Biochemist: The target is a DUF1877 family protein from Promicromonosporaceae.

Target sequence: MGMIHCEYARLAADDFDKARTDLTWALEHIDELAGEWTQVDLPAKEARYFSIGTVWGPLHTVLRVHGGMPVDPVHGGAALASTGGITPARYLGPEDVEKAAAFLVGTSFDILAPLAVADHVCDEDVCPDPAEHAAETDAALLAEAYGELAAFYGAAAEAGDAVVLMLN

Starting nanobody sequence: QVQLVETGGGLVQPGGSLKLSCAASGSISSIRFYGWYRQAPGKQRELVATMNSLGRTKSEDSVKGRFTISRDNAKNTVYLQMNSLKPEDTAVYYCNAVEIGRRPIDYWGQGTQVTVSS

Modelled complex:
Amino acid sequence: MGMIHCEYARLAADDFDKARTDLTWALEHIDELAGEWTQVDLPAKEARYFSIGTVWGPLHTVLRVHGGMPVDPVHGGAALASTGGITPARYLGPEDVEKAAAFLVGTSFDILAPLAVADHVCDEDVCPDPAEHAAETDAALLAEAYGELAAFYGAAAEAGDAVVLMLN
Amino acid sequence: QVQLVETGGGLVQPGGSLKLSCAASGSISSIRFYGWYRQAPGKQRELVATMNSLGRTKSEDSVKGRFTISRDNAKNTVYLQMNSLKPEDTAVYYCNAVEIGRRPIDYWGQGTQVTVSS
Repeated sequence: MGMIHCEYARLAADDFDKARTDLTWALEHIDELAGEWTQVDLPAKEARYFSIGTVWGPLHTVLRVHGGMPVDPVHGGAALASTGGITPARYLGPEDVEKAAAFLVGTSFDILAPLAVADHVCDEDVCPDPAEHAAETDAALLAEAYGELAAFYGAAAEAGDAVVLMLN
Repeated sequence: QVQLVETGGGLVQPGGSLKLSCAASGSISSIRFYGWYRQAPGKQRELVATMNSLGRTKSEDSVKGRFTISRDNAKNTVYLQMNSLKPEDTAVYYCNAVEIGRRPIDYWGQGTQVTVSS
């Protein structure tokens, strides 16, 4: 199985409304945001597109073990309308983005760090090669990814944006 | 790893045309974007055209209408068709491929010289 990355896009209210009714437009718009992101090195709190790479799996496991999330900021939300045969993107509407941001900002990685020990960080559904994932569960990398995810969601919440979540 | 090899550069008169080729090899299934950049002597490298994984293309204003990026998936080759060439287009042209990991990962070819002069 190849490496799967989790990527995120912020959508303002008008774009979010359109994305929910026009999937083709949504995918093209999100890809444009990705392209712009690759060309301009913006910090997570300023960017409208963000990738946490493959550490999404270990991070997701740590957060699920910790519990207490009102919504799943890593790979939760509702599916966008599917055309079949395409891996569905997911979305959190603005209210859910606010909840996700409050949770991430309010939950220090220091509390999560003990849960990032190797025994808990590999989800069988998304990590069929534990040795490969062990190299990616470096606590420092996980802490950095968590901080960036929190900054991204915080900025999205402040703006009233929705967030689209994608496995690529 | 991704390897990119440019060909097709050369000397051409103003108003002429050239077609640059970029052969991609290696782990190319992970590439999200292809692009062409150019760097004139004493200038910063600048974007010329991009193509996303769905085939949607975009050319920068300075070359819009004259340069077109395209792709042949069977040959894993990206092209830059350059028409109505001007002396200002003289530069080394670089093929670029972008993979998205935790950060964008750029791969570059070695470049091919395009010279437009009388």

Structural biologist: All the structures and outcomes here are computed predictions, untested by experiment.

Biochemist: What does R102->Y do in the nanobody's CDR3?

Structural biologist: It is predicted to be very harmful. R102 rests against the target's I52 and A145 and forms a salt bridge with its E148. With tyrosine, the nanobody cannot be placed reliably. The ring could offer packing, but it presumably cannot replace the positive charge.

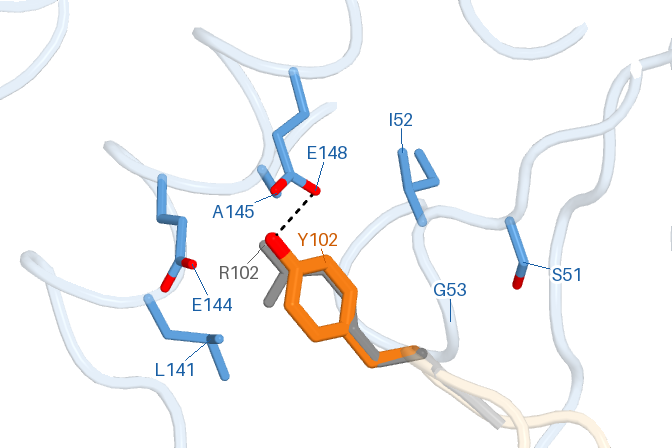
R102->Y, with the old side chain in gray, the new one in orange, and target residues including I52, A145 and E148 in blue. Only one of the repeated predictions is pictured each time, with dashes for its possible hydrogen bonds; the text goes by what most predictions agree on, which may be fewer bonds.

Biochemist: And R32->N, in CDR1?

Structural biologist: That design is a far poorer predicted binder. R32 pairs with E7 on a target strand, and no dependable binding mode emerges without it. Asparagine is neutral and probably too short to reach that glutamate.

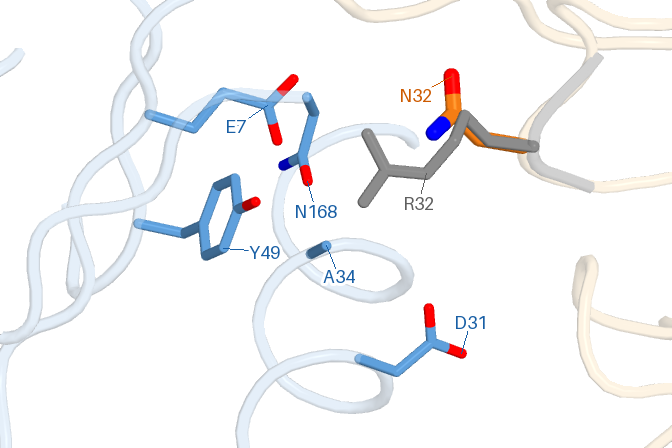
R32->N laid onto the earlier pose, near target E7, D31 and Y49.

Biochemist: How does R56->S in CDR2 fare?

Structural biologist: It is expected to help, and it enters the baseline. The arginine only grazes E28 on a target helix, whereas serine hydrogen-bonds to it. A short polar group seems to fit this spacing better than a long one of complementary charge.

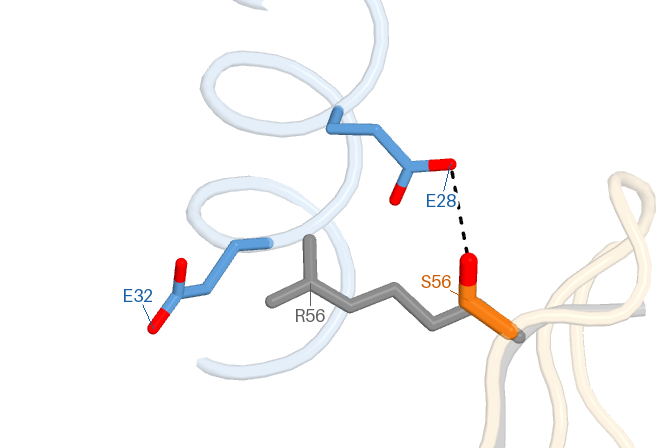
R56->S beside target E28 and E32.

Biochemist: What about F33->N, in CDR1?

Structural biologist: It is predicted to impair binding severely. F33 lies across the target's helical D31, A34, G35 and T38, where the small alanine and glycine likely leave room for a flat ring. Asparagine offers much less nonpolar surface, and the nanobody's placement becomes uncertain.

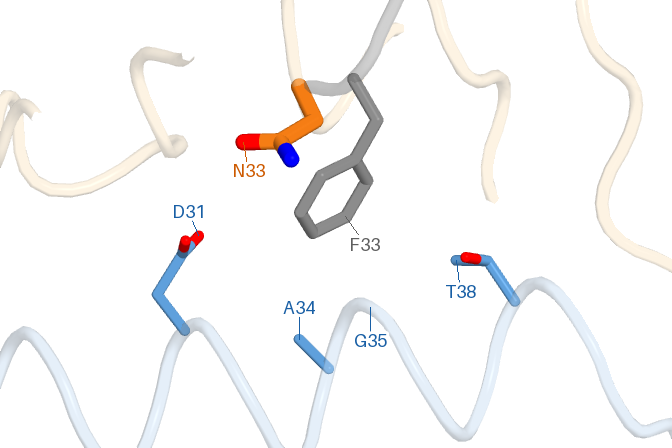
F33->N with target D31, A34, G35 and T38.

Biochemist: What happens with I100->S in CDR3?

Structural biologist: That is expected to hurt badly. I100 nestles against target W37 and T38 while its backbone hydrogen-bonds to target H5. The serine design yields no trustworthy complex. Serine could still make a backbone bond, so lost hydrophobic packing is the likelier cause.

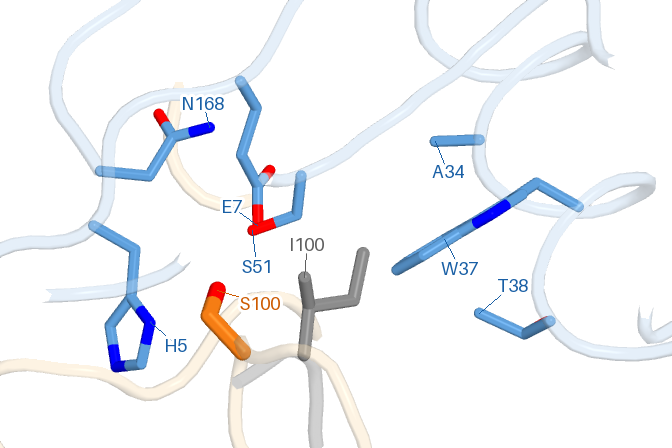
I100->S with target residues including H5, W37 and T38.

Biochemist: And V98->S, in the same loop?

Structural biologist: Predicted binding is greatly impaired. V98 sits against target T38, and with serine there is no convincing pose. The contact is modest, so valine may also help to shape the loop.

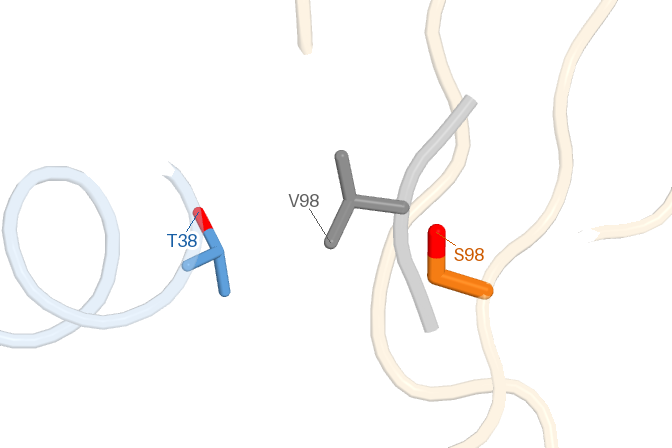
V98->S next to target T38.

Biochemist: What does R103->K do in CDR3?

Structural biologist: It is predicted to be harmless. Lysine keeps the salt bridge that arginine makes with target E148, so either positive group appears to serve. With nothing gained, the baseline retains R103.

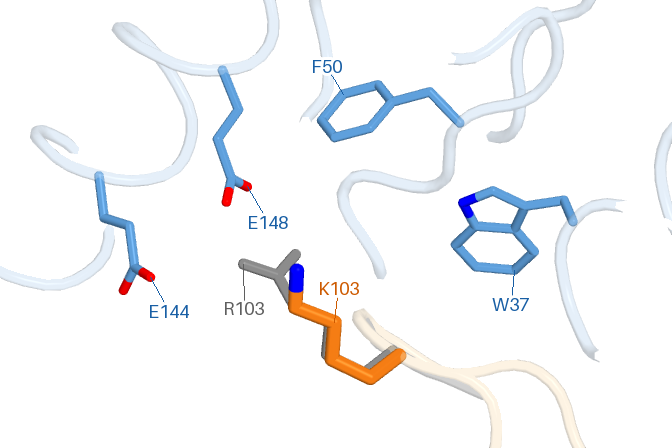
R103->K near target W37, E144 and E148.

Biochemist: How about K58->R in CDR2?

Structural biologist: It gives a much poorer predicted binder. K58 forms a salt bridge with target E32. Arginine keeps that pairing, lies against E32 and also reaches the target's E28 and D31. These richer contacts do not explain the loss, and K58 stays.

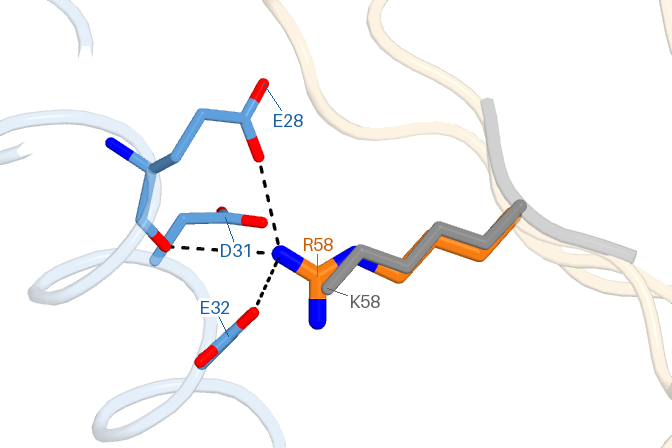
K58->R, with the old binder laid onto the new pose, beside target E28, D31 and E32.

Biochemist: What comes of P104->F in CDR3?

Structural biologist: It is expected to hurt a great deal. Proline fits against target W37 and T38, and the phenylalanine design finds no reliable position. The larger ring may crowd that spot, or the loop may need proline's rigidity.

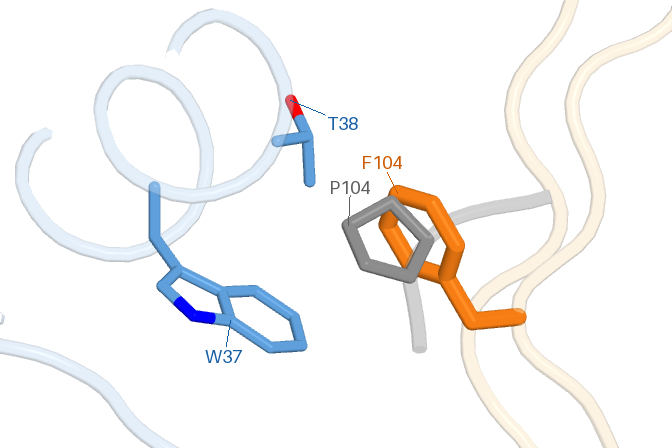
P104->F laid onto the earlier pose, by target W37 and T38.

Biochemist: And L54->R, in CDR2?

Structural biologist: This mutation is predicted to improve binding. Leucine hardly reaches target E28. Arginine forms salt bridges with the target's E28 and D31, lies along L27 and D31, and hydrogen-bonds to the L27 backbone. A long, positive side chain plausibly suits this acidic helix. Nearby, binder R32 gains a salt bridge to target D31 and binder N52 a hydrogen bond to target E28, while binder F33 loses its packing against D31. The baseline now carries L54->R/R56->S.

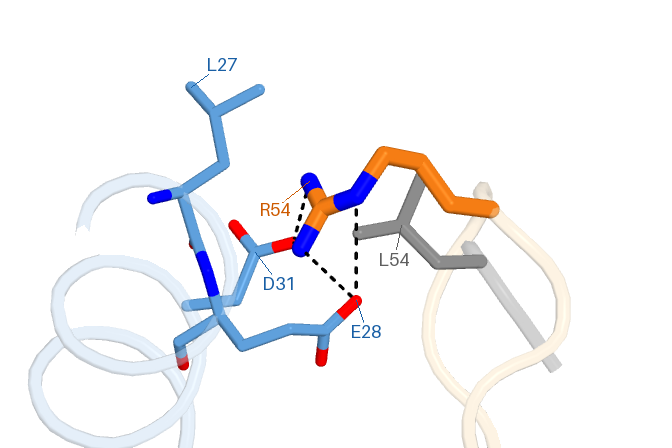
L54->R with target L27, E28 and D31.

Biochemist: What does P104->L do?

Structural biologist: It is predicted to be highly harmful. Proline's fit against target W37 and T38 again gives way to an uncertain complex, which suggests that being hydrophobic is not enough here.

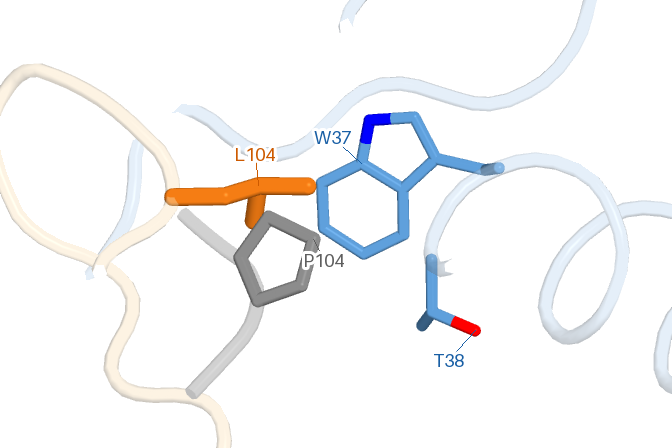
P104->L beside target W37 and T38.

Biochemist: How does R54->G fare?

Structural biologist: That design is a poorer predicted binder, so R54 remains. Glycine has no consistent contact with the target, giving up arginine's hold on L27, E28 and D31. This supports the idea that the arginine side chain itself contributes.

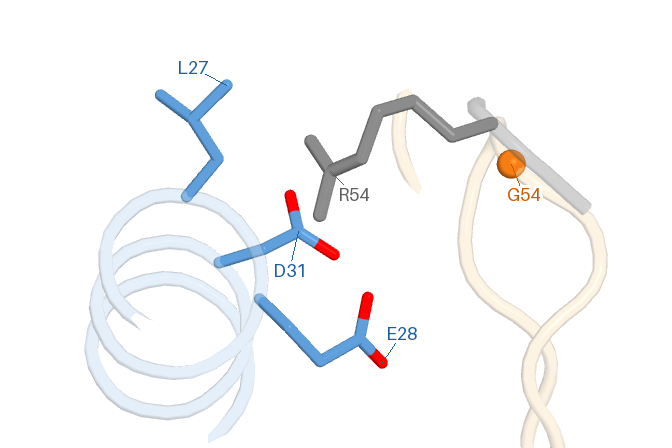
R54->G with target L27, E28 and D31.

Biochemist: What about G101->R, in CDR3?

Structural biologist: It is predicted to be helpful. The backbone hydrogen bond to target S51 survives, and the new side chain leans on H5 in a target strand, although binder I100 loses its backbone bond to that histidine. No salt bridge appears, so the benefit may come from packing. The baseline becomes L54->R/R56->S/G101->R.

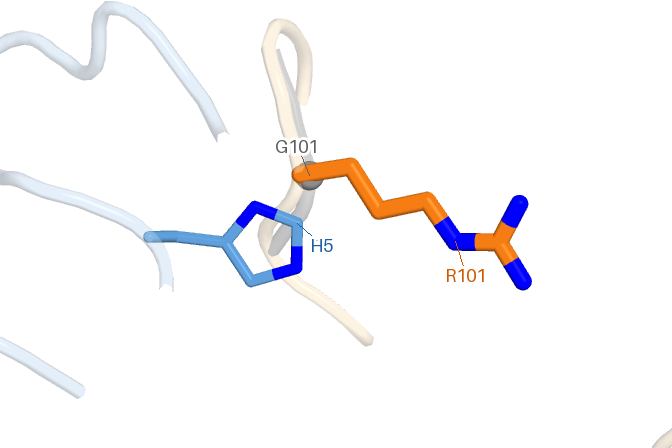
G101->R next to target H5.

Biochemist: And N52->S, in CDR2?

Structural biologist: Predicted binding is essentially unchanged, and the baseline keeps N52. Asparagine hydrogen-bonds to target E28 and D31, while serine bonds to and touches D31 alone. Binder F33 gains packing against target T38, but binder R54 loses its bonds to target E28 and the L27 backbone, and binder S56 loses its bond to E28. The network around E28 therefore seems to have some slack.

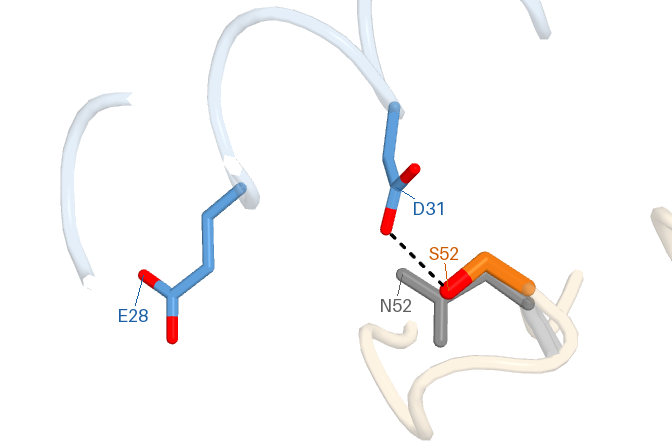
N52->S beside target E28 and D31.

Biochemist: What happens with P104->Y?

Structural biologist: It is predicted to impair binding sharply. Like phenylalanine and leucine, tyrosine leaves no credible arrangement to replace proline's contact with target W37 and T38. All three are both bulkier and more flexible than proline, so those explanations cannot be separated.

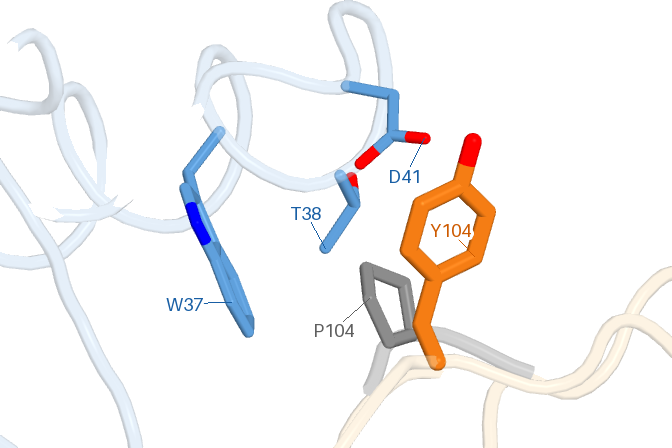
P104->Y near target W37, T38 and D41.

Biochemist: What does R103->K do on the current baseline?

Structural biologist: It is expected to be neutral, and R103 stays. This time lysine loses the salt bridge to target E148 and just brushes target W37, while binder R32 loses a hydrogen bond to target Y49. Neither interaction looks essential in this setting.

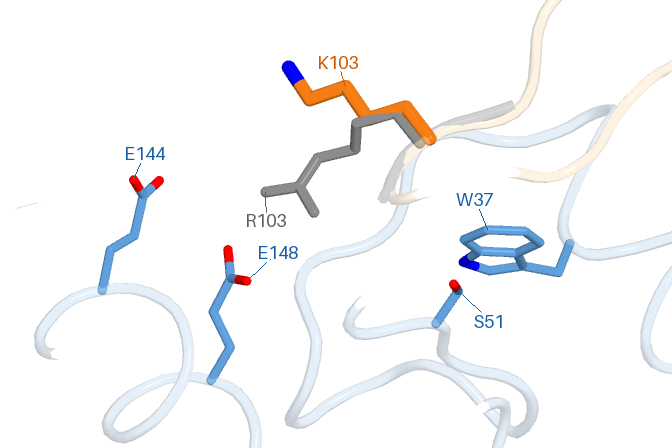
R103->K with target W37, S51, E144 and E148.

Biochemist: Which design is best overall?

Structural biologist: The one carrying L54->R/R56->S/G101->R. It is a far better predicted binder than the starting nanobody, and its interface is modelled with confidence.

Its sequence is: QVQLVETGGGLVQPGGSLKLSCAASGSISSIRFYGWYRQAPGKQRELVATMNSRGSTKSEDSVKGRFTISRDNAKNTVYLQMNSLKPEDTAVYYCNAVEIRRRPIDYWGQGTQVTVSS

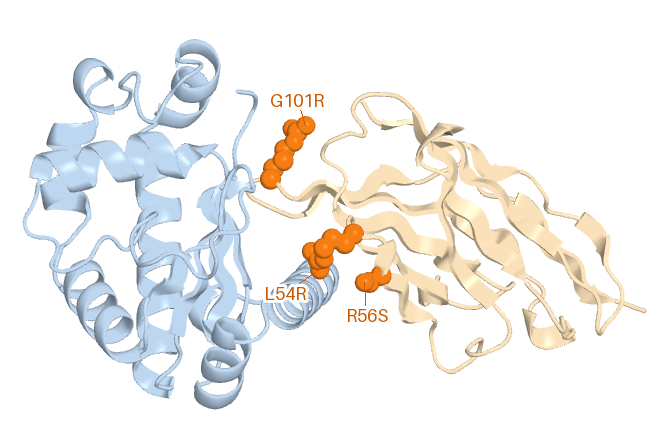
The whole final complex, with the target in pale blue, the binder in pale orange and the side chains of L54->R/R56->S/G101->R as orange spheres.

Biochemist: So what does this target want from a binder?

Structural biologist: The predictions favor positive charges around a compact nonpolar patch. Binder R32 pairs with target E7 and D31, binder R54 with target E28 and D31, and binder R102 with target E144 and E148. For the patch, they favor the binder's aromatic F33 over target A34 and G35, its V98 against target T38, and its I100 and P104 against target W37 and T38. On the binder, serine does better than arginine at 56, and arginine does better than glycine at 101. Position 52 tolerates serine, and 103 tolerates lysine.

They disfavor small polar residues at binder positions 33, 98 and 100, bulky replacements for P104, and the neutral substitutions tried at 32, 54 and 102. Even on this acidic surface, arginine is not always preferred: at 58, lysine gives much better predicted binding despite making fewer contacts.